The target, a CHAD domain-containing protein from Sulfolobaceae: MDICGSRDRRRDKLAYDTIKKFKRLKICFLPRKIYGSRLLLFTRIYSLYKLIPQLDDFHEIRKRVRIIRNLAEALGYSSQEIKIISKKMGDVRDNILKMECNGLTPPEINVNIYKEEALKAITRIIKSQDEFHYRFINLE

The starting design, a 76-residue minibinder: MSDYQDYNVAKLTEYFEEFLSHSDDVDDGDDGSVSKKLKQFAKDMKKLIRKLANGEEMSPEEIQAEASRIADKALN

A model of the two together, with the target as the first chain:
Amino acid sequence: MDICGSRDRRRDKLAYDTIKKFKRLKICFLPRKIYGSRLLLFTRIYSLYKLIPQLDDFHEIRKRVRIIRNLAEALGYSSQEIKIISKKMGDVRDNILKMECNGLTPPEINVNIYKEEALKAITRIIKSQDEFHYRFINLE
Amino acid sequence: MSDYQDYNVAKLTEYFEEFLSHSDDVDDGDDGSVSKKLKQFAKDMKKLIRKLANGEEMSPEEIQAEASRIADKALN
């Protein structure tokens, strides 16, 4: 809808600008020794997961949960629990935007409830993966 | 070939995360025609990253061609 679309249009424009940058990406042709691609992605997911307890802002938590969900799906992890909490948080954000567009004051968000549910879902998925056991069990 | 793919997977992931940071309303909100193209870009990028992460071999030229195809599809 166009009533409160200017903020969404700006975000869409930035997303399309990122795609234009991505189209110009120069792929590396030189060999580099890194750790395996699955461990790289897992390490990124784990880094984001560790940041969530430090966050107090609903929107920042929601963004990290969204990114973790998408990367987990790219690895083929079971994502249903993360998808559920990501959807809940998205519905909360959508309701806030709708109320604000109608001149209403949205209710305060109990951020800790969503943070705790997200951390529970992400922890369960992360700790069940071979990449987690490889990274952490061998350190004992 | 895994050494090329690890580095290129890291780069693709960086751009995918940047994209996600700007398109956070697309996955969870109501869709317009523009939102559908952004959703498709996300799906296509996840597929490419998953192929490479699972060890499917692609030359750098093939990766670049696929990345360009995905981007063109989203932009047109």
């Amino acid at each position: 809808m166009d009533i409160c679309g200017s903020r969404d249009r700006r975000r869409d424009k930035l997303a399309y600008d990122t795609i234009k940058k991505f189209k110009r990406l120069k792929i590396c042709f030189l060999p580099r020794k890194i750790y395996g691609s699955r461990l790289l992605l897992f390490t990124r997911i784990y880094s984001l997961y560790k940041l969530i307890p430090q966050l107090d802002d609903f929107h920042e938590i929601r963004k990290r949960v969204r990114i973790i969900r998408n990367l987990a799906e790219a690895l083929g992890y079971s994502s249903q629990e993360i998808k559920i909490i990501s959807k809940k948080m998205g519905d909360v954000r959508d309701n806030i935007l709708k109320m604000e567009c109608n001149g209403l004051t949205p209710p305060e968000i109990n951020v800790n409830i969503y943070k705790e549910e997200a951390l529970k879902a992400i922890t369960r998925i992360i700790k069940s993966q071979d990449e987690f056991h490889y990274r952490f069990i061998n350190l004992e | 070939m895994s050494d090329y793919q690890d580095y290129n997977v890291a780069k693709l992931t960086e751009y995918f995360e940047e994209f996600l940071s700007h398109s956070d309303d697309v996955d969870d909100g109501d869709d317009g025609s523009v939102s559908k193209k952004l959703k498709q870009f996300a799906k296509d990028m996840k597929k490419l990253i998953r192929k490479l992460a699972n060890g499917e071999e692609m030359s750098p030229e093939e990766i670049q061609a696929e990345a360009s195809r995905i981007a063109d599809k989203a932009l047109n």

The site on the target had a hydrophobic stretch, running from helical Ala15, Ile19 and Phe22 into a loop bearing Leu25, Ile27, Cys28 and Phe29, and a second patch at Leu41, Leu71 and Ala74. It also had a basic region that included Arg11, Arg62, Arg66 and Arg69. All three binder helices met the hydrophobic surfaces, while the aspartate-rich loop after helix 1 faced the arginines.

Every structure and outcome here was computed, and none was measured. All edits were to the binder, and each round was compared with the working design, the best one up to that point.

## Round 1: Asp3Glu/Leu20Glu

Asp3Glu/Leu20Glu was predicted to be deleterious and was dropped. In the starting binder, Asp3 lay against target Arg32, and Leu20 against target Ile67 and Asn70, with a backbone hydrogen bond to Arg66. The edited binder could not be placed reliably, so its contacts were unknown. Burying a charge in place of leucine was a plausible cost, but the two edits were not separated.

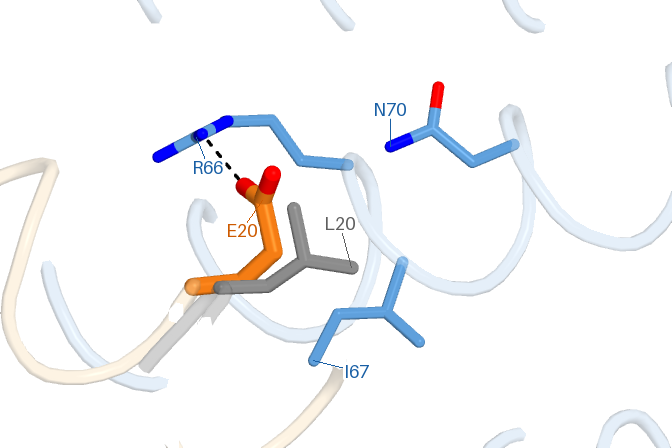
Binder Leu20Glu beside target Arg66, Ile67 and Asn70, with the old side chain gray, the new one orange and target residues blue. In every panel, a dashed line is a polar contact in that particular model; only those that persist from model to model count as bonds in the text.

## Round 2: Val26Pro

The prediction for Val26Pro was neutral, leaving the starting design in place. Neither residue at this loop position made a consistent contact with the target. Binder Asp25 lost its salt bridge to target Arg93, which suggested that this pairing was dispensable.

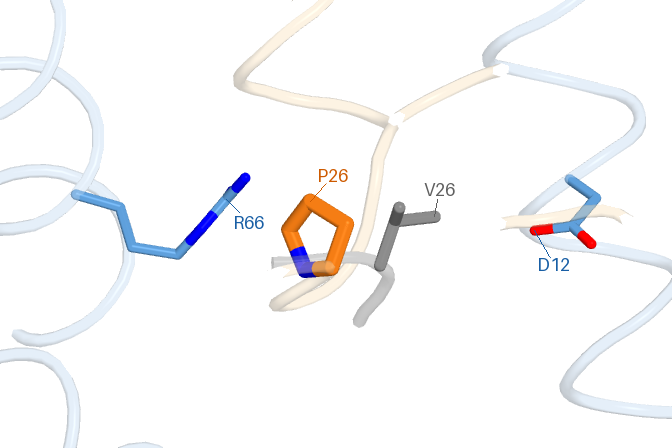
Binder Val26Pro with target Asp12 and Arg66.

## Round 3: Asp24Ser/Asn54Tyr/Gln64Tyr

Together, Asp24Ser/Asn54Tyr/Gln64Tyr were predicted to be neutral and were not kept. Binder Ser24 gave up salt bridges to target Arg11 and Arg62 for hydrogen bonds to Arg11 and Arg66. Binder Tyr54 rested on target Arg38 and Leu75, where asparagine had hydrogen-bonded to Arg38. Binder Tyr64 exchanged a bond to the target's Leu25 backbone for packing against Phe22 and Phe29. Gains and losses may have cancelled.

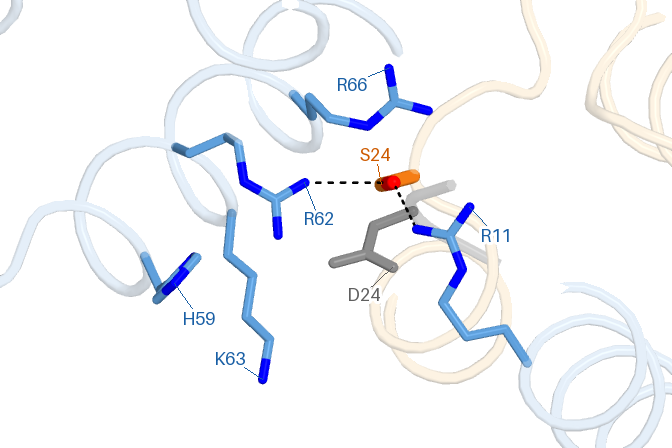
Binder Asp24Ser among target Arg11, His59, Arg62, Lys63 and Arg66.

## Round 4: Ser33Glu/Val34Ala

Ser33Glu/Val34Ala came out neutral in the prediction, so the working design stood. Binder position 33 had no stable partner as either serine or glutamate. At binder position 34, valine had touched target Asp12, whereas alanine met Tyr16 through packing and a backbone hydrogen bond, apparently an even trade.

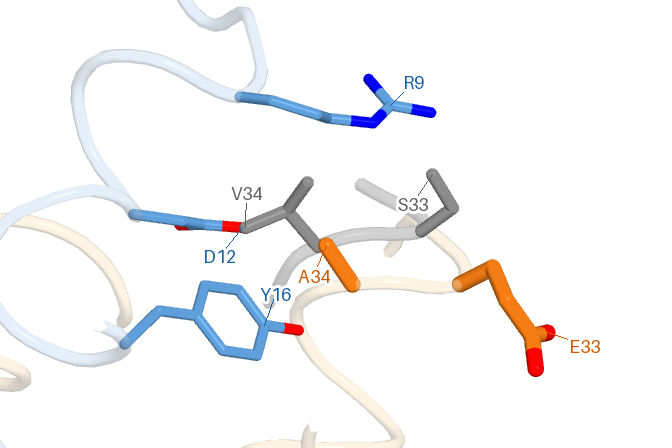
Binder Ser33Glu/Val34Ala with target Arg9, Asp12 and Tyr16.

## Round 5: Glu18Phe/Phe41Tyr

A neutral effect was predicted for Glu18Phe/Phe41Tyr, and neither edit was retained. Binder Phe18 still lay on target Thr18 but could not replace the salt bridge to Lys21. Binder Tyr41 kept target Ile19 and lost Phe22. Neither side chain found a new partner, which may explain the lack of gain.

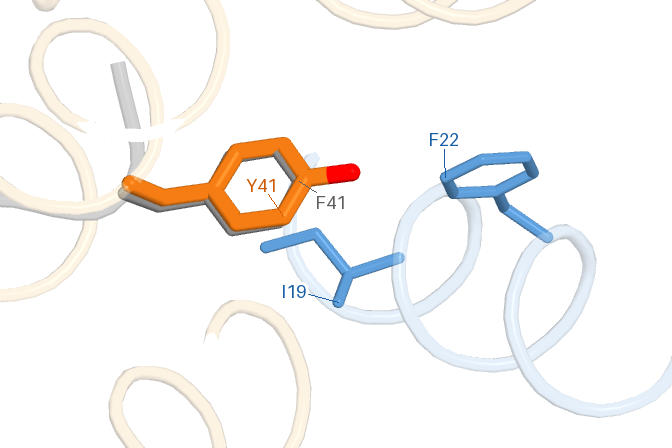
Binder Phe41Tyr beside target Ile19 and Phe22.

## Round 6: Ala10Val/Ser23Thr/Ala67Ile

Ala10Val/Ser23Thr/Ala67Ile was predicted to be beneficial and became the working design. Binder Val10 reached target Leu40, where alanine had had no steady partner. Binder Thr23 kept the backbone hydrogen bond to target Arg66 and added one from its side chain. On binder helix 3, Ile67 spanned target Phe22 and Ile27, while alanine had reached only Phe22. Larger branched side chains probably filled spare room, though no single edit could be credited.

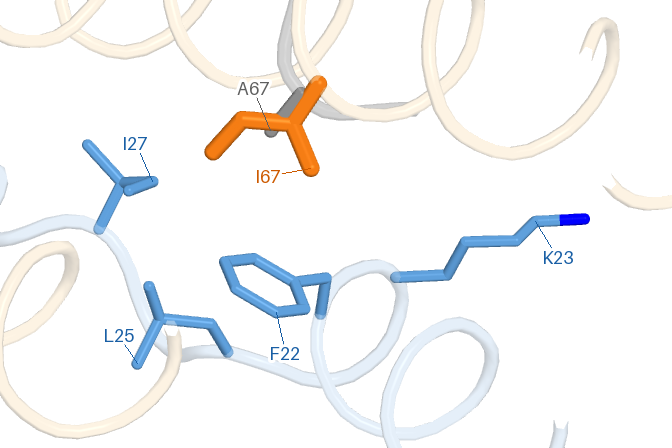
Binder Ala67Ile with target Phe22, Lys23, Leu25 and Ile27.

## Round 7: Val34Leu

On its own, Val34Leu was predicted to be beneficial, and it was carried forward. Binder Val34 had no persistent contact by this stage, and leucine only grazed target Arg11, so local packing did not explain the result. Elsewhere, binder Val26 gained a backbone hydrogen bond to target Arg62, and binder Asp28 a salt bridge to target Arg69. Leucine may have acted indirectly, by repositioning the loop.

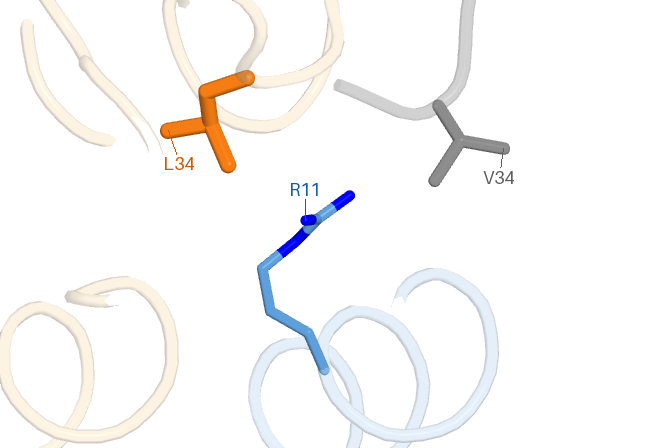
Binder Val34Leu near target Arg11, with the old binder laid onto the new pose.

## Round 8: Asp28Glu

Asp28Glu was neutral by prediction and was set aside. Binder Asp28 had formed salt bridges with target Arg66 and Arg69 and a hydrogen bond with Asn70. The longer glutamate held only Arg69, while binder Asp25 gained a bridge to target Arg93. With so many arginines nearby, the acidic loop seemed able to change partners at little cost.

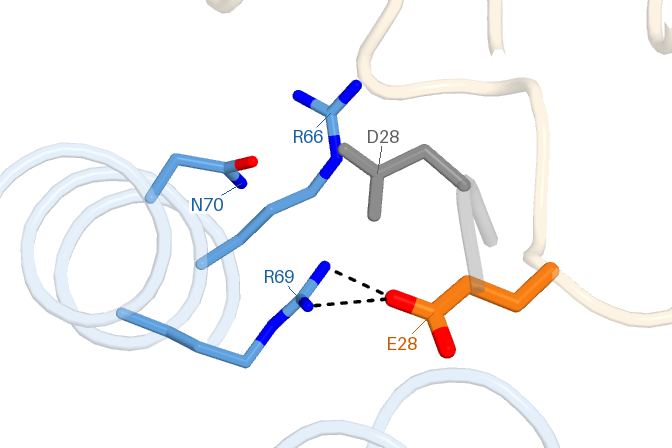
Binder Asp28Glu with target Arg66, Arg69 and Asn70.

## Round 9: His22Asp/Thr23Ile/Lys46Arg

The combination His22Asp/Thr23Ile/Lys46Arg was predicted to be deleterious and was discarded. Binder Asp22 swapped packing on target Leu14 for a hydrogen bond to Thr18. Binder Ile23, which has no hydroxyl, lost both side-chain and backbone bonding to target Arg66. Binder Arg46 reproduced the lysine's contacts, including the salt bridge to target Glu73, so suspicion fell more on the two edits at the end of helix 1.

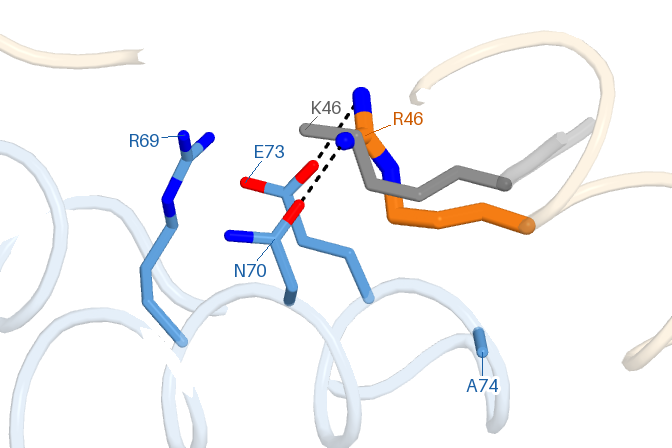
Binder Lys46Arg beside target Arg69, Asn70, Glu73 and Ala74.

## Round 10: Tyr15Glu/Phe16Leu/Ala74Asn

For Tyr15Glu/Phe16Leu/Ala74Asn the prediction was deleterious, and the working design was unchanged. Binder Glu15 kept the tyrosine's neighbours and added a salt bridge to target Lys21. However, binder Leu16 left target Asn70 and only brushed Phe22, while binder Asn74 left target Ile19 and scarcely reached Tyr16. Lost packing may have outweighed the new charge pair.

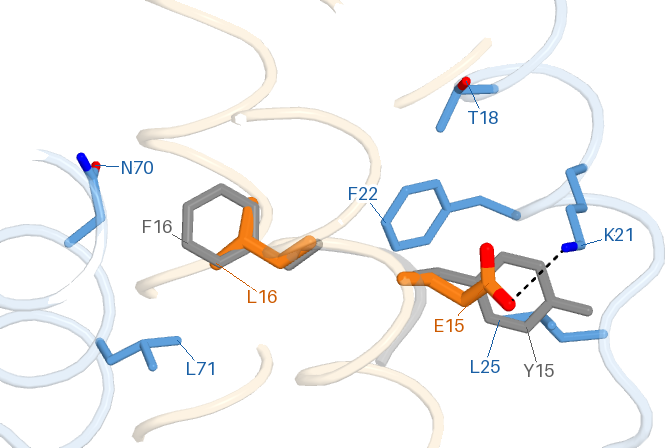
Binder Tyr15Glu/Phe16Leu with target Thr18, Lys21, Phe22, Leu25, Asn70 and Leu71.

## Round 11: Leu12Met/Asp24Gly/Ile67Val

Leu12Met/Asp24Gly/Ile67Val was predicted to be neutral and went no further. Binder Met12 made only glancing contacts where leucine had sat on target Phe22, and binder Val67 kept Phe22 but lost target Lys23 and Ile27. Binder Gly24 lost a salt bridge to target Lys63 yet preserved the backbone bond to Arg62. As in round 3, that carboxylate appeared optional.

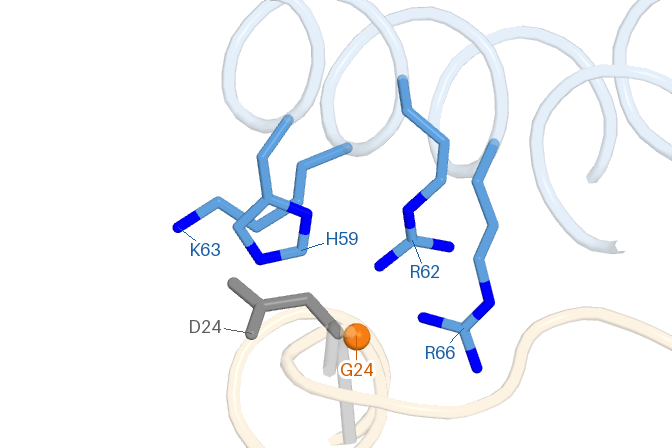
Binder Asp24Gly among target His59, Arg62, Lys63 and Arg66.

## Round 12: Phe19Tyr/Gly29Ala

The pair Phe19Tyr/Gly29Ala had a neutral predicted effect and was not adopted. The binder's ring at position 19 stayed on target Ile19, exchanging Ala15 for Thr18, so there seemed to be room for a hydroxyl. Binder position 29 remained marginal, skimming target Arg69 as glycine and Asp94 as alanine.

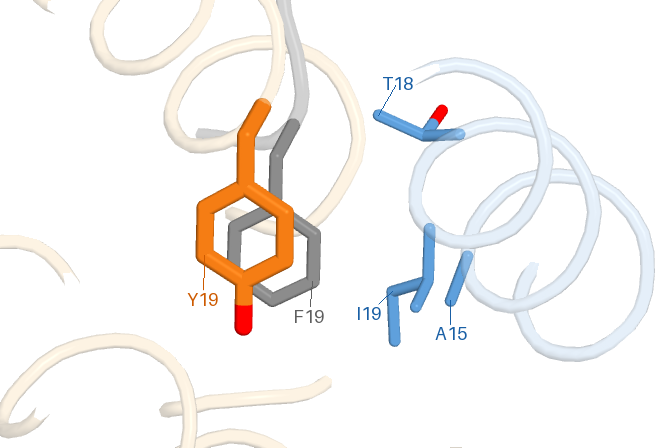
Binder Phe19Tyr with target Ala15, Thr18 and Ile19.

## Round 13: Phe16Ile

The single edit Phe16Ile was predicted to be deleterious, so phenylalanine stayed. Its ring had rested against target Asn70, whereas isoleucine contacted Phe22, and binder Asp28 also lost its hydrogen bond to target Asn70. Leucine had shifted similarly in round 10. Both results suggested that this position needed the reach or flat face of the ring, beyond simple hydrophobicity.

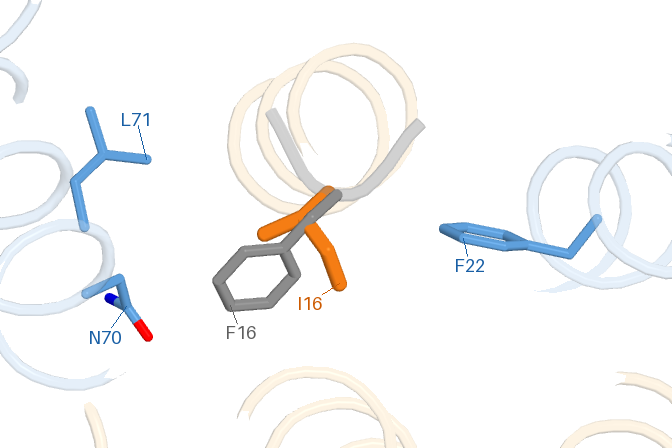
Binder Phe16Ile with target Phe22, Asn70 and Leu71.

## Round 14: Tyr7Met/Glu17Leu

A beneficial effect was predicted for Tyr7Met/Glu17Leu, and both edits entered the working design. Binder Met7 kept target Cys28 and let go of Arg32. Binder Leu17 stayed on target Leu71 but gave up the glutamate's salt bridge to Arg44. Neither gained a partner, although binder Lys11 acquired a hydrogen bond to the target's Lys26 backbone. Leucine may have been cheaper to bury beside target Leu71 than a carboxylate, but its share was not isolated.

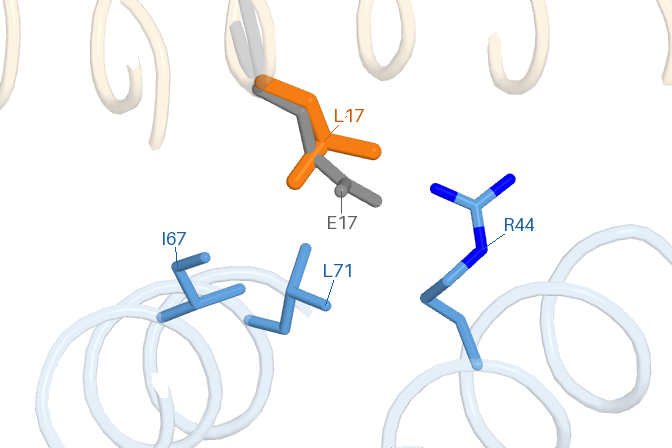
Binder Glu17Leu beside target Arg44, Ile67 and Leu71.

## Round 15: Asp28Tyr/Lys46Asn/Ala74Phe

Asp28Tyr/Lys46Asn/Ala74Phe was predicted to be strongly deleterious and was rejected. Binder Tyr28 abandoned target Arg66, Arg69 and Asn70 to lie on Asp94 and Leu97. Binder Asn46 still hydrogen-bonded to target Asn70 but lost the salt bridge to Glu73. Binder Phe74 kept target Ile19 and added Tyr16. Removing complementary charges from two positions facing the same target helix was a likely cause, though the bulkier ring could also have contributed.

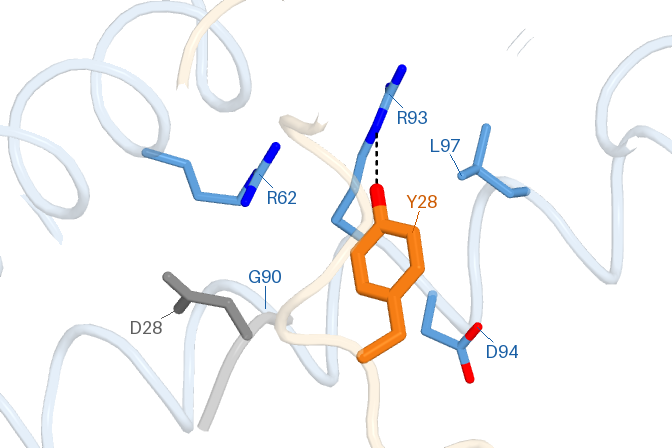
Binder Asp28Tyr with target Arg62, Gly90, Arg93, Asp94 and Leu97, the old binder overlaid on the new pose.

## Round 16: Asn8Asp/Thr23Ile

The predicted effect of Asn8Asp/Thr23Ile was strongly deleterious, and the working design stood. Binder Asn8 had hydrogen-bonded to the target's Cys28 backbone, whereas aspartate, lacking the amide donor, bonded to that of Phe29. Binder Ile23 touched target Arg66 without hydrogen-bonding to it. Thr23Ile had now appeared in two deleterious rounds, which implicated it, although it was never tried alone.

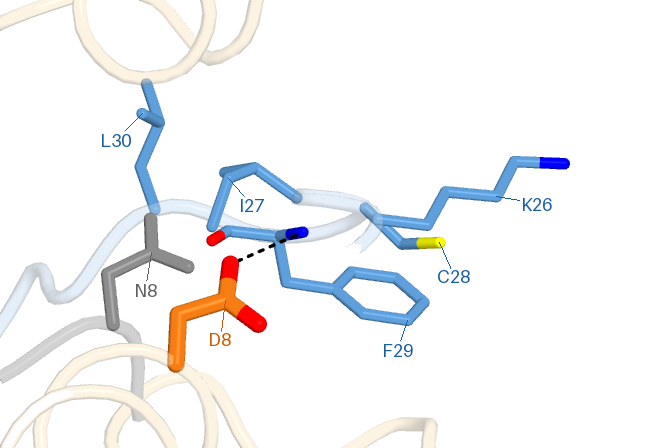
Binder Asn8Asp beside target Lys26, Ile27, Cys28, Phe29 and Leu30.

## The resulting design

The overall best came from round 14 and carried Tyr7Met/Ala10Val/Glu17Leu/Ser23Thr/Val34Leu/Ala67Ile. Relative to the start, these edits together were predicted to be strongly beneficial, and the interface was modelled with confidence.

Its sequence: MSDYQDMNVVKLTEYFLEFLSHTDDVDDGDDGSLSKKLKQFAKDMKKLIRKLANGEEMSPEEIQAEISRIADKALN

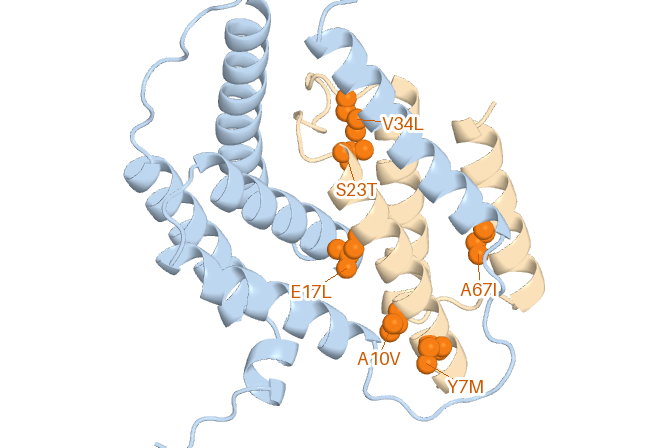
The whole final complex, with the target pale blue, the binder pale orange and side chains that differ from the start as orange spheres.

The predictions favored broad hydrophobic cover of target Ile19, Phe22, Leu25 and Ile27, supplied by binder residues including Leu12, Tyr15, Phe19, Phe41, Met45 and Ile67. Conservative edits at binder positions 12, 19, 41 and 67 were tolerated in combinations. Single edits supported phenylalanine at binder position 16, against target Asn70, and leucine at position 34, whose role remained unclear. Binder Met7 against target Cys28 and binder Leu17 against target Leu71 were favored as a pair.

On the polar side, the favored binder offered Asn8 to the target's Cys28 backbone, a hydroxyl at position 23 to target Arg66, an acid at 28 to target Arg69, and a base at 46 to target Glu73. Those preferences rested largely on combined edits, and not every salt bridge mattered, since the acids at binder positions 17, 18 and 24 were replaceable. The predictions argued against smaller aliphatic residues at binder position 16 and, less directly, against glutamate at 20, isoleucine at 23, aspartate at 8, larger residues at 74, and removing the charges at 28 and 46 together.